The target was the aldehyde-activating protein from Limnohabitans sp. 2KL-17.

Target sequence: MNGGCLCGAVRYKSDAEPVYQLYCHCRDCQRVSGSASAPIIFFPSQGLSIEGEVTYYESKGSSGKSIYRGFCAKCGSHLFGRLERLPDLLSIRAGTLDDPAAFQPQLHIHASQAAPWEYIDPSLRSFPHDVPQR

Starting minibinder sequence: GDIDMLETVVELVKENFPPNLANVKRRYARKAAEAKRNGSSEEKVQRIRREGKEQLERTKKQFPEVIQLLKQRIRDLKAA

Here is the predicted structure of the unmutated complex.
Amino acid sequence: MNGGCLCGAVRYKSDAEPVYQLYCHCRDCQRVSGSASAPIIFFPSQGLSIEGEVTYYESKGSSGKSIYRGFCAKCGSHLFGRLERLPDLLSIRAGTLDDPAAFQPQLHIHASQAAPWEYIDPSLRSFPHDVPQR
Amino acid sequence: GDIDMLETVVELVKENFPPNLANVKRRYARKAAEAKRNGSSEEKVQRIRREGKEQLERTKKQFPEVIQLLKQRIRDLKAA
Repeated sequence: MNGGCLCGAVRYKSDAEPVYQLYCHCRDCQRVSGSASAPIIFFPSQGLSIEGEVTYYESKGSSGKSIYRGFCAKCGSHLFGRLERLPDLLSIRAGTLDDPAAFQPQLHIHASQAAPWEYIDPSLRSFPHDVPQR
Repeated sequence: GDIDMLETVVELVKENFPPNLANVKRRYARKAAEAKRNGSSEEKVQRIRREGKEQLERTKKQFPEVIQLLKQRIRDLKAA
């Protein structure tokens, strides 16, 4: 998978296949994207090559662990996510893909926080909160 | 807790392994067939097939490696 920011200053390439893909509907994802949800693709951290200057913003997720969100330093496009509780994975925002059809989401998380005007595809597994505990 | 979340992520990655292998095979078979239809040289068609074989081998290694890293994280948390 290849992609980048709006201005082209940040580019990424993955030789790895995505390990899982989802929509996150949490309020933080809504605010950071300025949209209804975040379409997120997870990769092995070592499988993604990044070129260009990325600015990271740190915040606390619902678990109390840090979430690092990576933006193009020039145009502000939100490209990357890294979760302290999943240090072996790195995520990309599917809207930054060169080929948008490569995004194949499997589930919704934090669906209880979804805006009332958003369509949530009912064919996908949906969790009201984070991925379920067993 | 973090252990339960990681166990669920392990299961999601396991569920994606067979379909990702199948997707790699289909993608490169389609690329090779398109190259043949477009009149590409036999050398180019064979290069596409070699790329597909290499990607398939990387994927076969990648998924078990990710699963083992996540399982190691679970073991570390249980020992803490």

Binding was never measured, and every structure and outcome described here is a computational prediction.

## Trial 1: T8M and L69K

In the starting binder, T8 on helix 1 lay against target V131 and P132 and hydrogen-bonded to the P132 backbone, while L69 on helix 2 touched target D88. Together, T8M and L69K were predicted to be helpful, and this design became the running best. M8 gave up the hydrogen bond but also reached target F127, and K69 stayed against D88. Fuller coverage of a hydrophobic patch may explain the gain, although the substitutions were not tested separately.

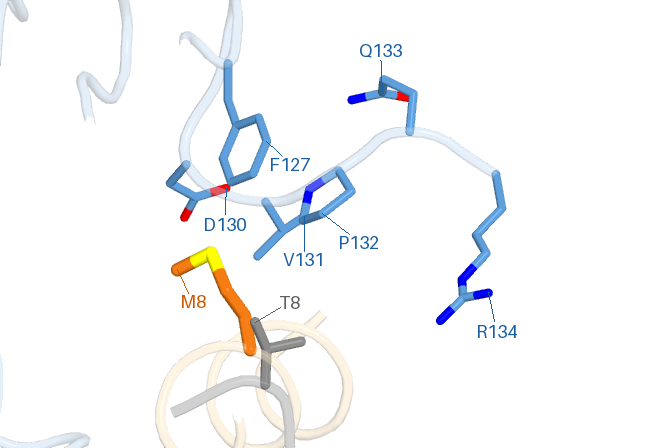
T8M near target F127, V131 and P132, with the old side chain in gray, the new one in orange and target residues in blue. Each close-up shows one of several predicted models, with close polar atoms joined by dashes; a bond that most other predictions lack is treated as absent in the text.

## Trial 2: M8V

M8V shortened the methionine that spanned target F127, V131 and P132. The calculation strongly disfavored it, and M8 was retained. Valine only grazed F127 and lost the other contacts, suggesting that a nonpolar side chain here also needed length to reach the patch.

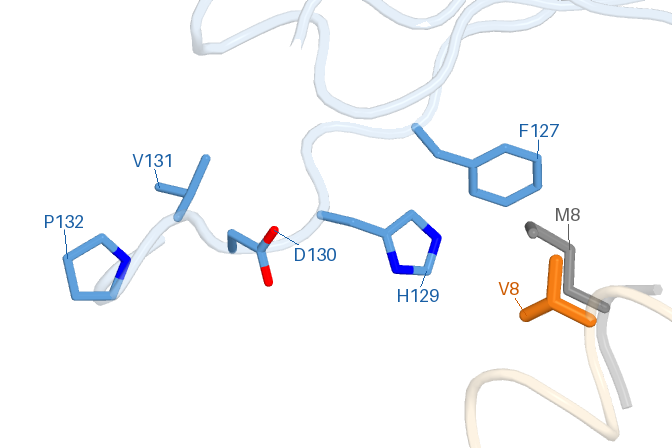
M8V beside target F127, V131 and P132.

## Trial 3: N16Y

Binder N16, on helix 1, touched target V19 and hydrogen-bonded to the backbone of P18 and V19. Its replacement by tyrosine came out behind in the prediction and was dropped. Y16 met target P18, V19, Y20 and Q106 and hydrogen-bonded to Q21, but the backbone bonds disappeared, as did the contact of binder V66 with V19. The bulky ring may have disturbed the fit nearby.

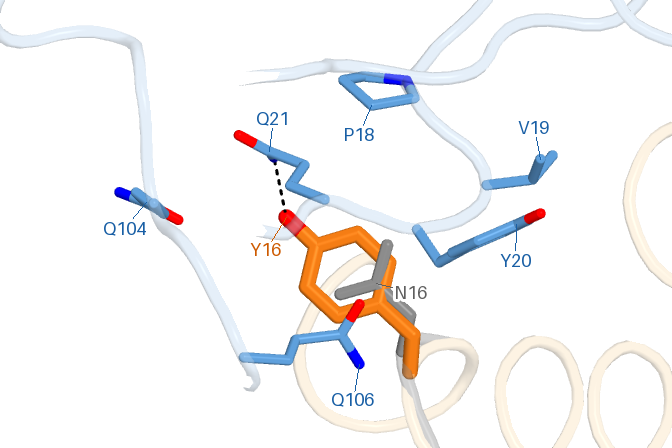
N16Y among target P18, V19, Y20, Q21 and Q106.

## Trial 4: N20M and V24Y

N20M and V24Y enlarged two helix 1 residues: N20, which skimmed target E17 and P18, and V24, which rested on E17. The pair was predicted to diminish binding sharply and was discarded. The binder could no longer be placed reliably on the target, so no new contacts could be assigned. Crowding around E17 is possible but remains conjecture.

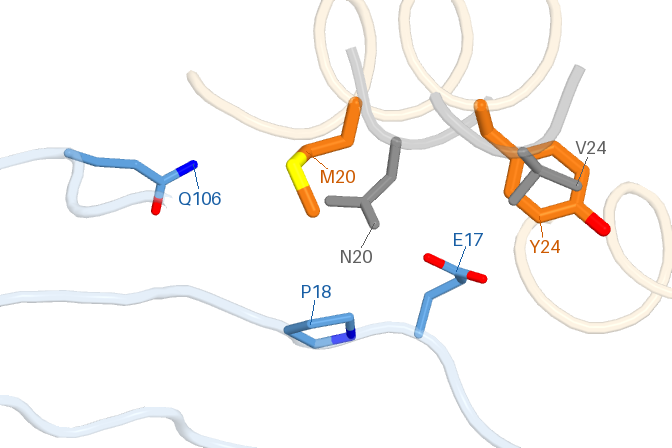
N20M and V24Y with target E17, P18 and Q106.

## Trial 5: M8L and N23H

M8L altered the residue covering target F127, V131 and P132, and N23H replaced a helix 1 asparagine hydrogen-bonded to target Q104. This combination was predicted to be harmful, leaving the running best unchanged. L8 kept only V131, and H23 exchanged its bond for a faint contact with target E17. Binder Q62 and V66 also lost contacts. As with valine, insufficient reach at position 8 is plausible, though H23 may have contributed.

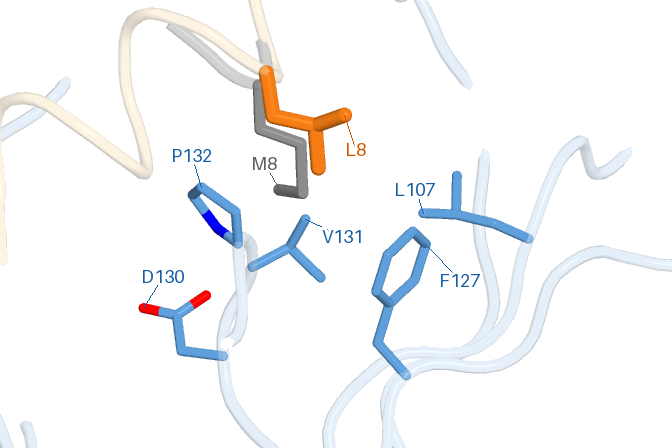
M8L facing target F127, V131 and P132.

## Trial 6: L12M and K69M

Methionine was introduced at both L12 and K69. On helix 1, L12 sat against target Y20 and L107, with its backbone hydrogen-bonded to Q106, while K69 touched target D88. The variant came out far behind in the prediction and was set aside. Both methionines preserved the packing, but the bond to Q106 was lost, along with a salt bridge from binder D2 to target R85. Helix 1 may have been seated less well, through either substitution or both.

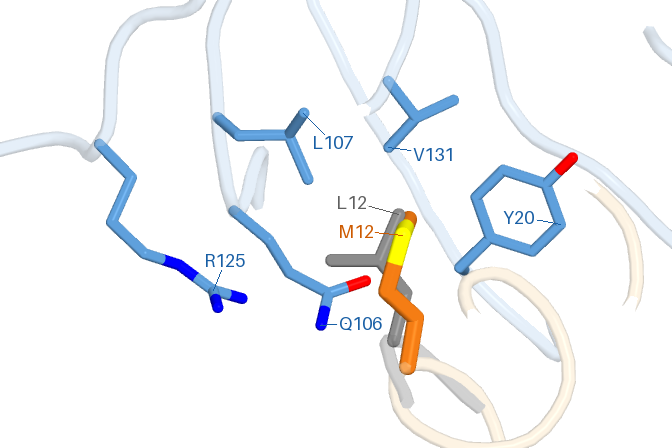
L12M near target Y20, Q106 and L107.

## Trial 7: N20T and N23Y

N20T changed the asparagine at the fringe of target E17 and P18, and N23Y the one bonded to target Q104. The calculation favored the pair, and both entered the running best. T20 settled against E17, while Y23 lay on target A102 and hydrogen-bonded to D99. Binder D2 also gained a salt bridge to target K65. A compact residue beside E17 and a ring able to reach A102 probably extended the interface, but their shares could not be separated.

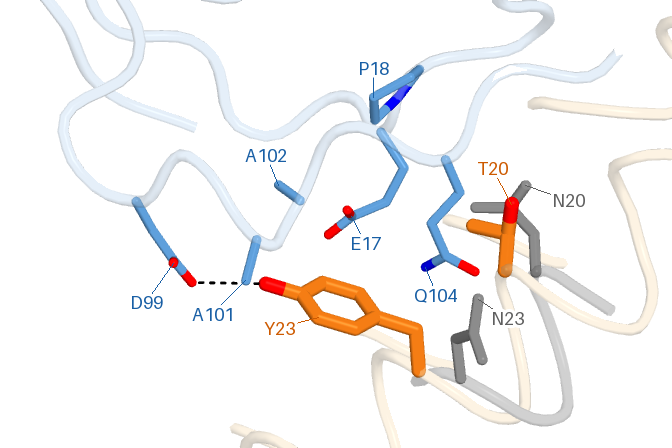
N23Y and N20T with target E17, P18, D99 and A102.

## Trial 8: F63H

On helix 2, F63H replaced a phenylalanine resting on target V19. It was predicted to boost binding and was carried forward. H63 still touched V19 and added a hydrogen bond to the backbone of target P18. Binder Q62 gained packing against target E17 and V19, although binder N16 lost its bonds to the target backbone. Histidine seems to have suited this site by combining a flat ring with a polar nitrogen that could engage the main chain.

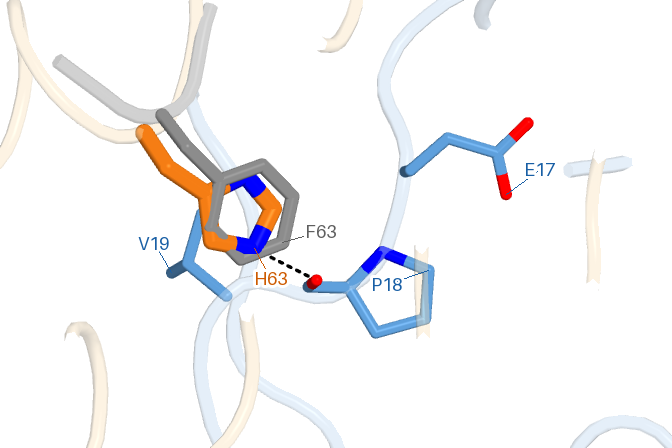
F63H alongside target E17, P18 and V19.

## Trial 9: E15L

Binder E15, on helix 1, formed a salt bridge with target R125 and a hydrogen bond with Q106. E15L was disfavored by the calculation, so glutamate stayed. Leucine could form neither interaction and scarcely reached Q106, while binder M5 and M8 lost hold of target V131 and F127, respectively. The polar contacts probably helped to position this part of the helix.

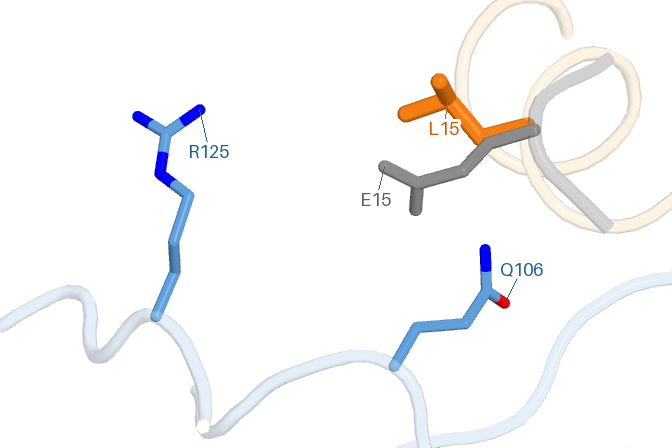
E15L opposite target Q106 and R125.

## Trial 10: L6F

L6F placed a ring at a helix 1 position that had only brushed target R85 and L86. The substitution was predicted to be very harmful and was not kept. F6 pressed against L86, but the binder shifted on the target, and its Q62 lost contact with target E17 and V19. The added bulk was apparently accommodated at the expense of helix 2.

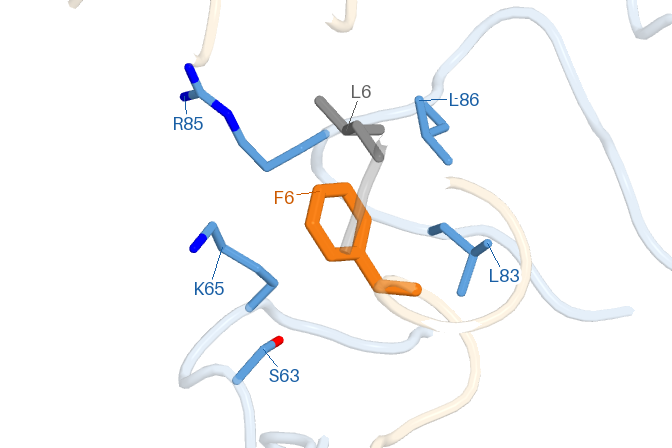
L6F near target R85 and L86, with the old binder superimposed on the new pose.

## Trial 11: Y23F and R58K

Y23F removed the hydroxyl from a ring that by now contacted only target A102, and R58K changed a helix 2 residue in marginal contact with target D15. The pair was predicted to be harmless but offered no advantage, and the running best stood. F23 touched A102 and Q104 of the target, and K58 formed a salt bridge with D15. The hydroxyl appeared dispensable, unless the new bridge offset its loss.

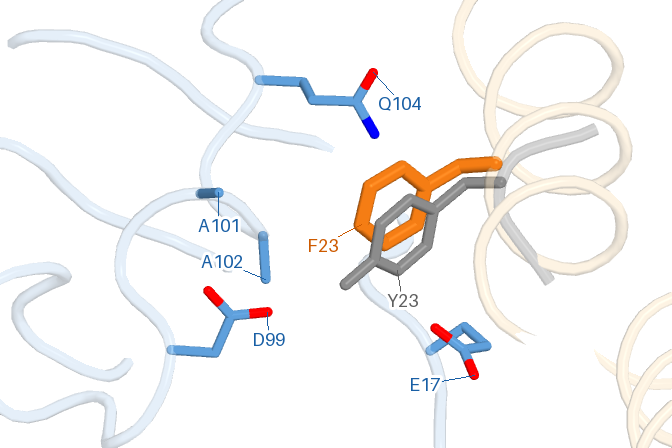
Y23F beside target D99, A102 and Q104.

## Trial 12: D4P and L12I

D4P affected a residue early in helix 1 that hardly reached target V131, and L12I reshaped the one engaging target Y20, L107 and Q106. The design came out behind in the prediction, and neither substitution was retained. P4 touched target Q133, while I12 kept its packing but lost the backbone bond to Q106. Binder E15 also lost its bond to Q106, and binder M5 and M8 lost some packing. Either proline or the β-branched isoleucine could have perturbed the helix.

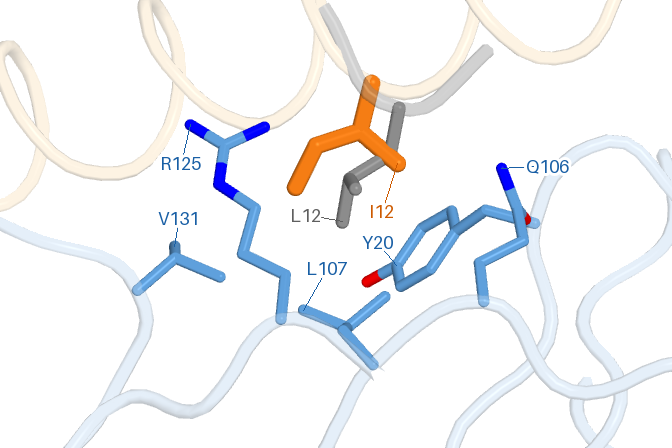
L12I with target Y20, Q106 and L107.

## Trial 13: V9F

Binder V9, on helix 1, lay against target Y20. Enlarging it to phenylalanine was predicted to diminish binding greatly, so valine remained. F9 reached target L86 as well as Y20, but binder M5 lost target L86 and V131, and binder R73 moved from target P87 to the R85 backbone. The ring may have competed for space that M5 already used.

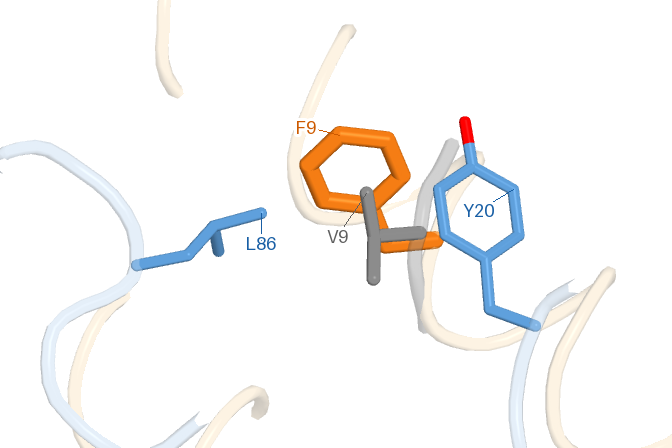
V9F next to target Y20 and L86.

## Trial 14: V24K

V24K put a positive charge where valine had rested on target E17. The calculation heavily disfavored this substitution, and it was dropped. K24 formed a salt bridge with E17, but the existing bridge from binder R27 vanished, as did the bond from binder Q55 to the target D15 backbone. Lysine seems to have displaced an established partner of E17 and unsettled the surrounding polar network.

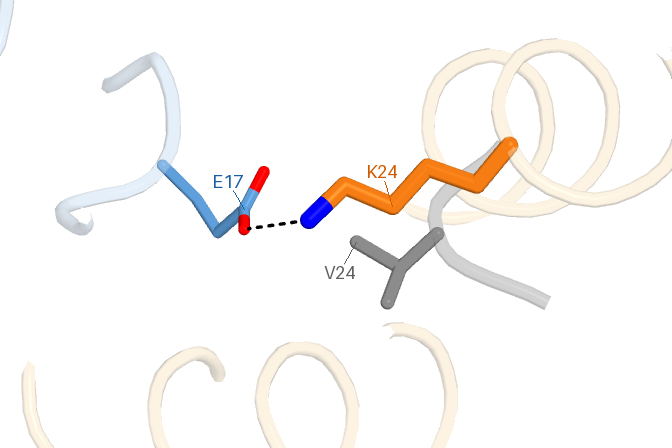
V24K and target E17.

## Trial 15: R27E and R73K

R27E reversed the charge of the helix 1 residue paired with target E17, and R73K shortened the helix 2 residue lying on target P87. The pair came out far behind in the prediction, and both arginines were kept. E27 found no stable partner, K73 only grazed target R85, and binder Y23 and Q62 lost contacts. Repulsion from E17 is a likely cause, although the effect of R73K was not isolated.

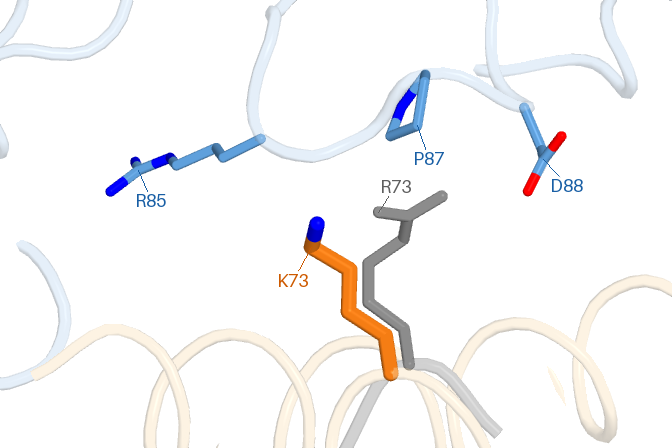
R73K near target R85, P87 and D88.

## Trial 16: L12F

L12F introduced an aromatic ring where leucine met target Y20 and L107 and bonded through its backbone to Q106. It was predicted to be highly harmful and was discarded. F12 kept these interactions and added target F127, but binder E15 lost its bond to Q106, and binder Q62 lost target V19 and P44. Although binder N16 regained contacts, the ring was probably too large to preserve the wider fit.

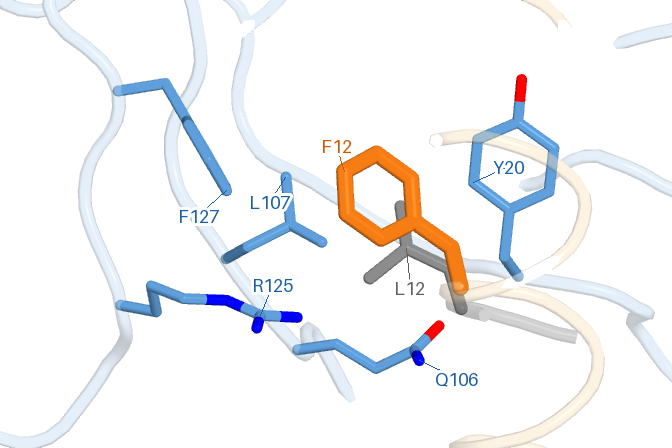
L12F among target Y20, Q106, L107 and F127.

## Trial 17: L12S

L12S replaced the same leucine, against target Y20 and L107, with a small polar residue. A large drop in binding was predicted, and leucine was again retained. S12 kept Y20 and the backbone bond to target Q106 but no longer reached L107, and binder E15 and Q62 lost hydrogen bonds. Serine presumably left the hydrophobic site underfilled. Taken with the other variants here, this suggested a preference for the particular size and shape of leucine.

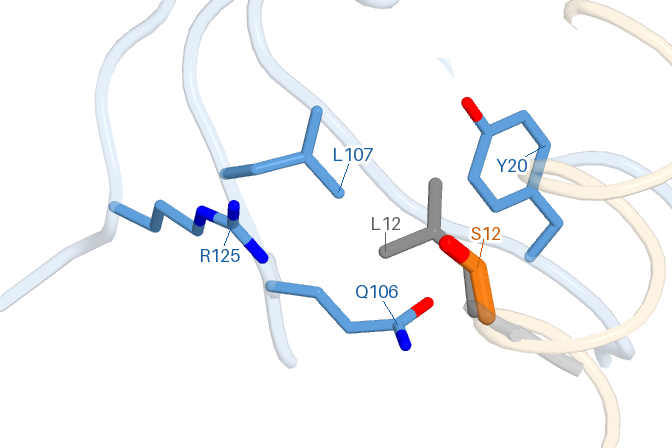
L12S beside target Y20, Q106 and L107.

## Trial 18: D4E

D4E lengthened the acidic helix 1 residue at the edge of target V131. The variant came out level in the prediction and was not adopted. E4 made the same glancing contact, as might be expected of a conservative substitution at the rim of an interface.

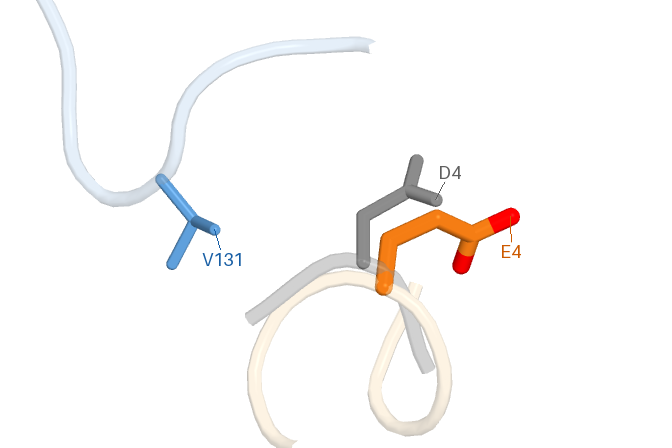
D4E near target V131.

## The resulting design and the target's preferences

The best design overall emerged from trial 8. It carried T8M, N20T, N23Y, F63H and L69K, came out far ahead of the starting binder in the prediction, and had a confidently modelled interface.

Final binder sequence: GDIDMLEMVVELVKENFPPTLAYVKRRYARKAAEAKRNGSSEEKVQRIRREGKEQLERTKKQHPEVIQKLKQRIRDLKAA

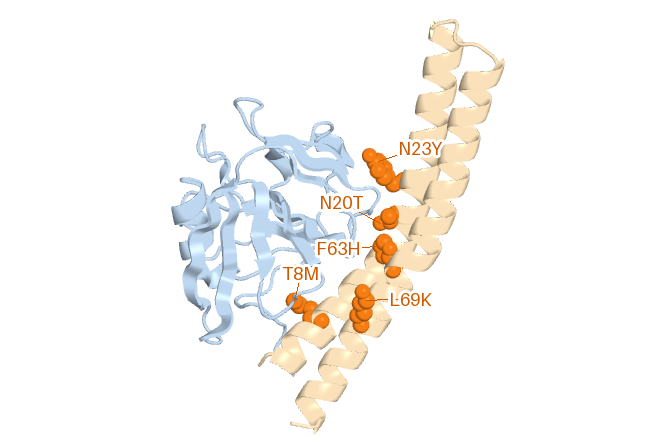
The whole final complex, with the target in pale blue, the binder in pale orange and side chains differing from the start as orange spheres.

Along binder helix 1, the predictions favored closely fitted nonpolar side chains: a long methionine at position 8 for target F127, V131 and P132, a small valine at 9 for target Y20, and leucine at 12 for Y20 and L107. Binder M5, never varied, covered target R85, L86 and V131. Farther along, threonine at 20 and an aromatic ring at 23 together suited target E17 and A102.

The favored polar contacts joined binder E15 to target Q106 and R125, and binder H63 to the target P18 backbone. Target E17 lay at the centre of a network involving binder V24, R27, Q55, T59 and Q62. Binder positions 4 and 58 appeared to tolerate substitutions of like charge, and K69 was not part of the final interface.

The calculations argued against large rings at binder positions 6, 9, 12 and 16, shorter side chains at 8, serine at 12 and a nonpolar residue at 15. Around target E17, they disfavored a competing lysine and designs with added bulk or negative charge. New local contacts often came at the cost of established ones, and the predictions generally favored keeping both helices seated.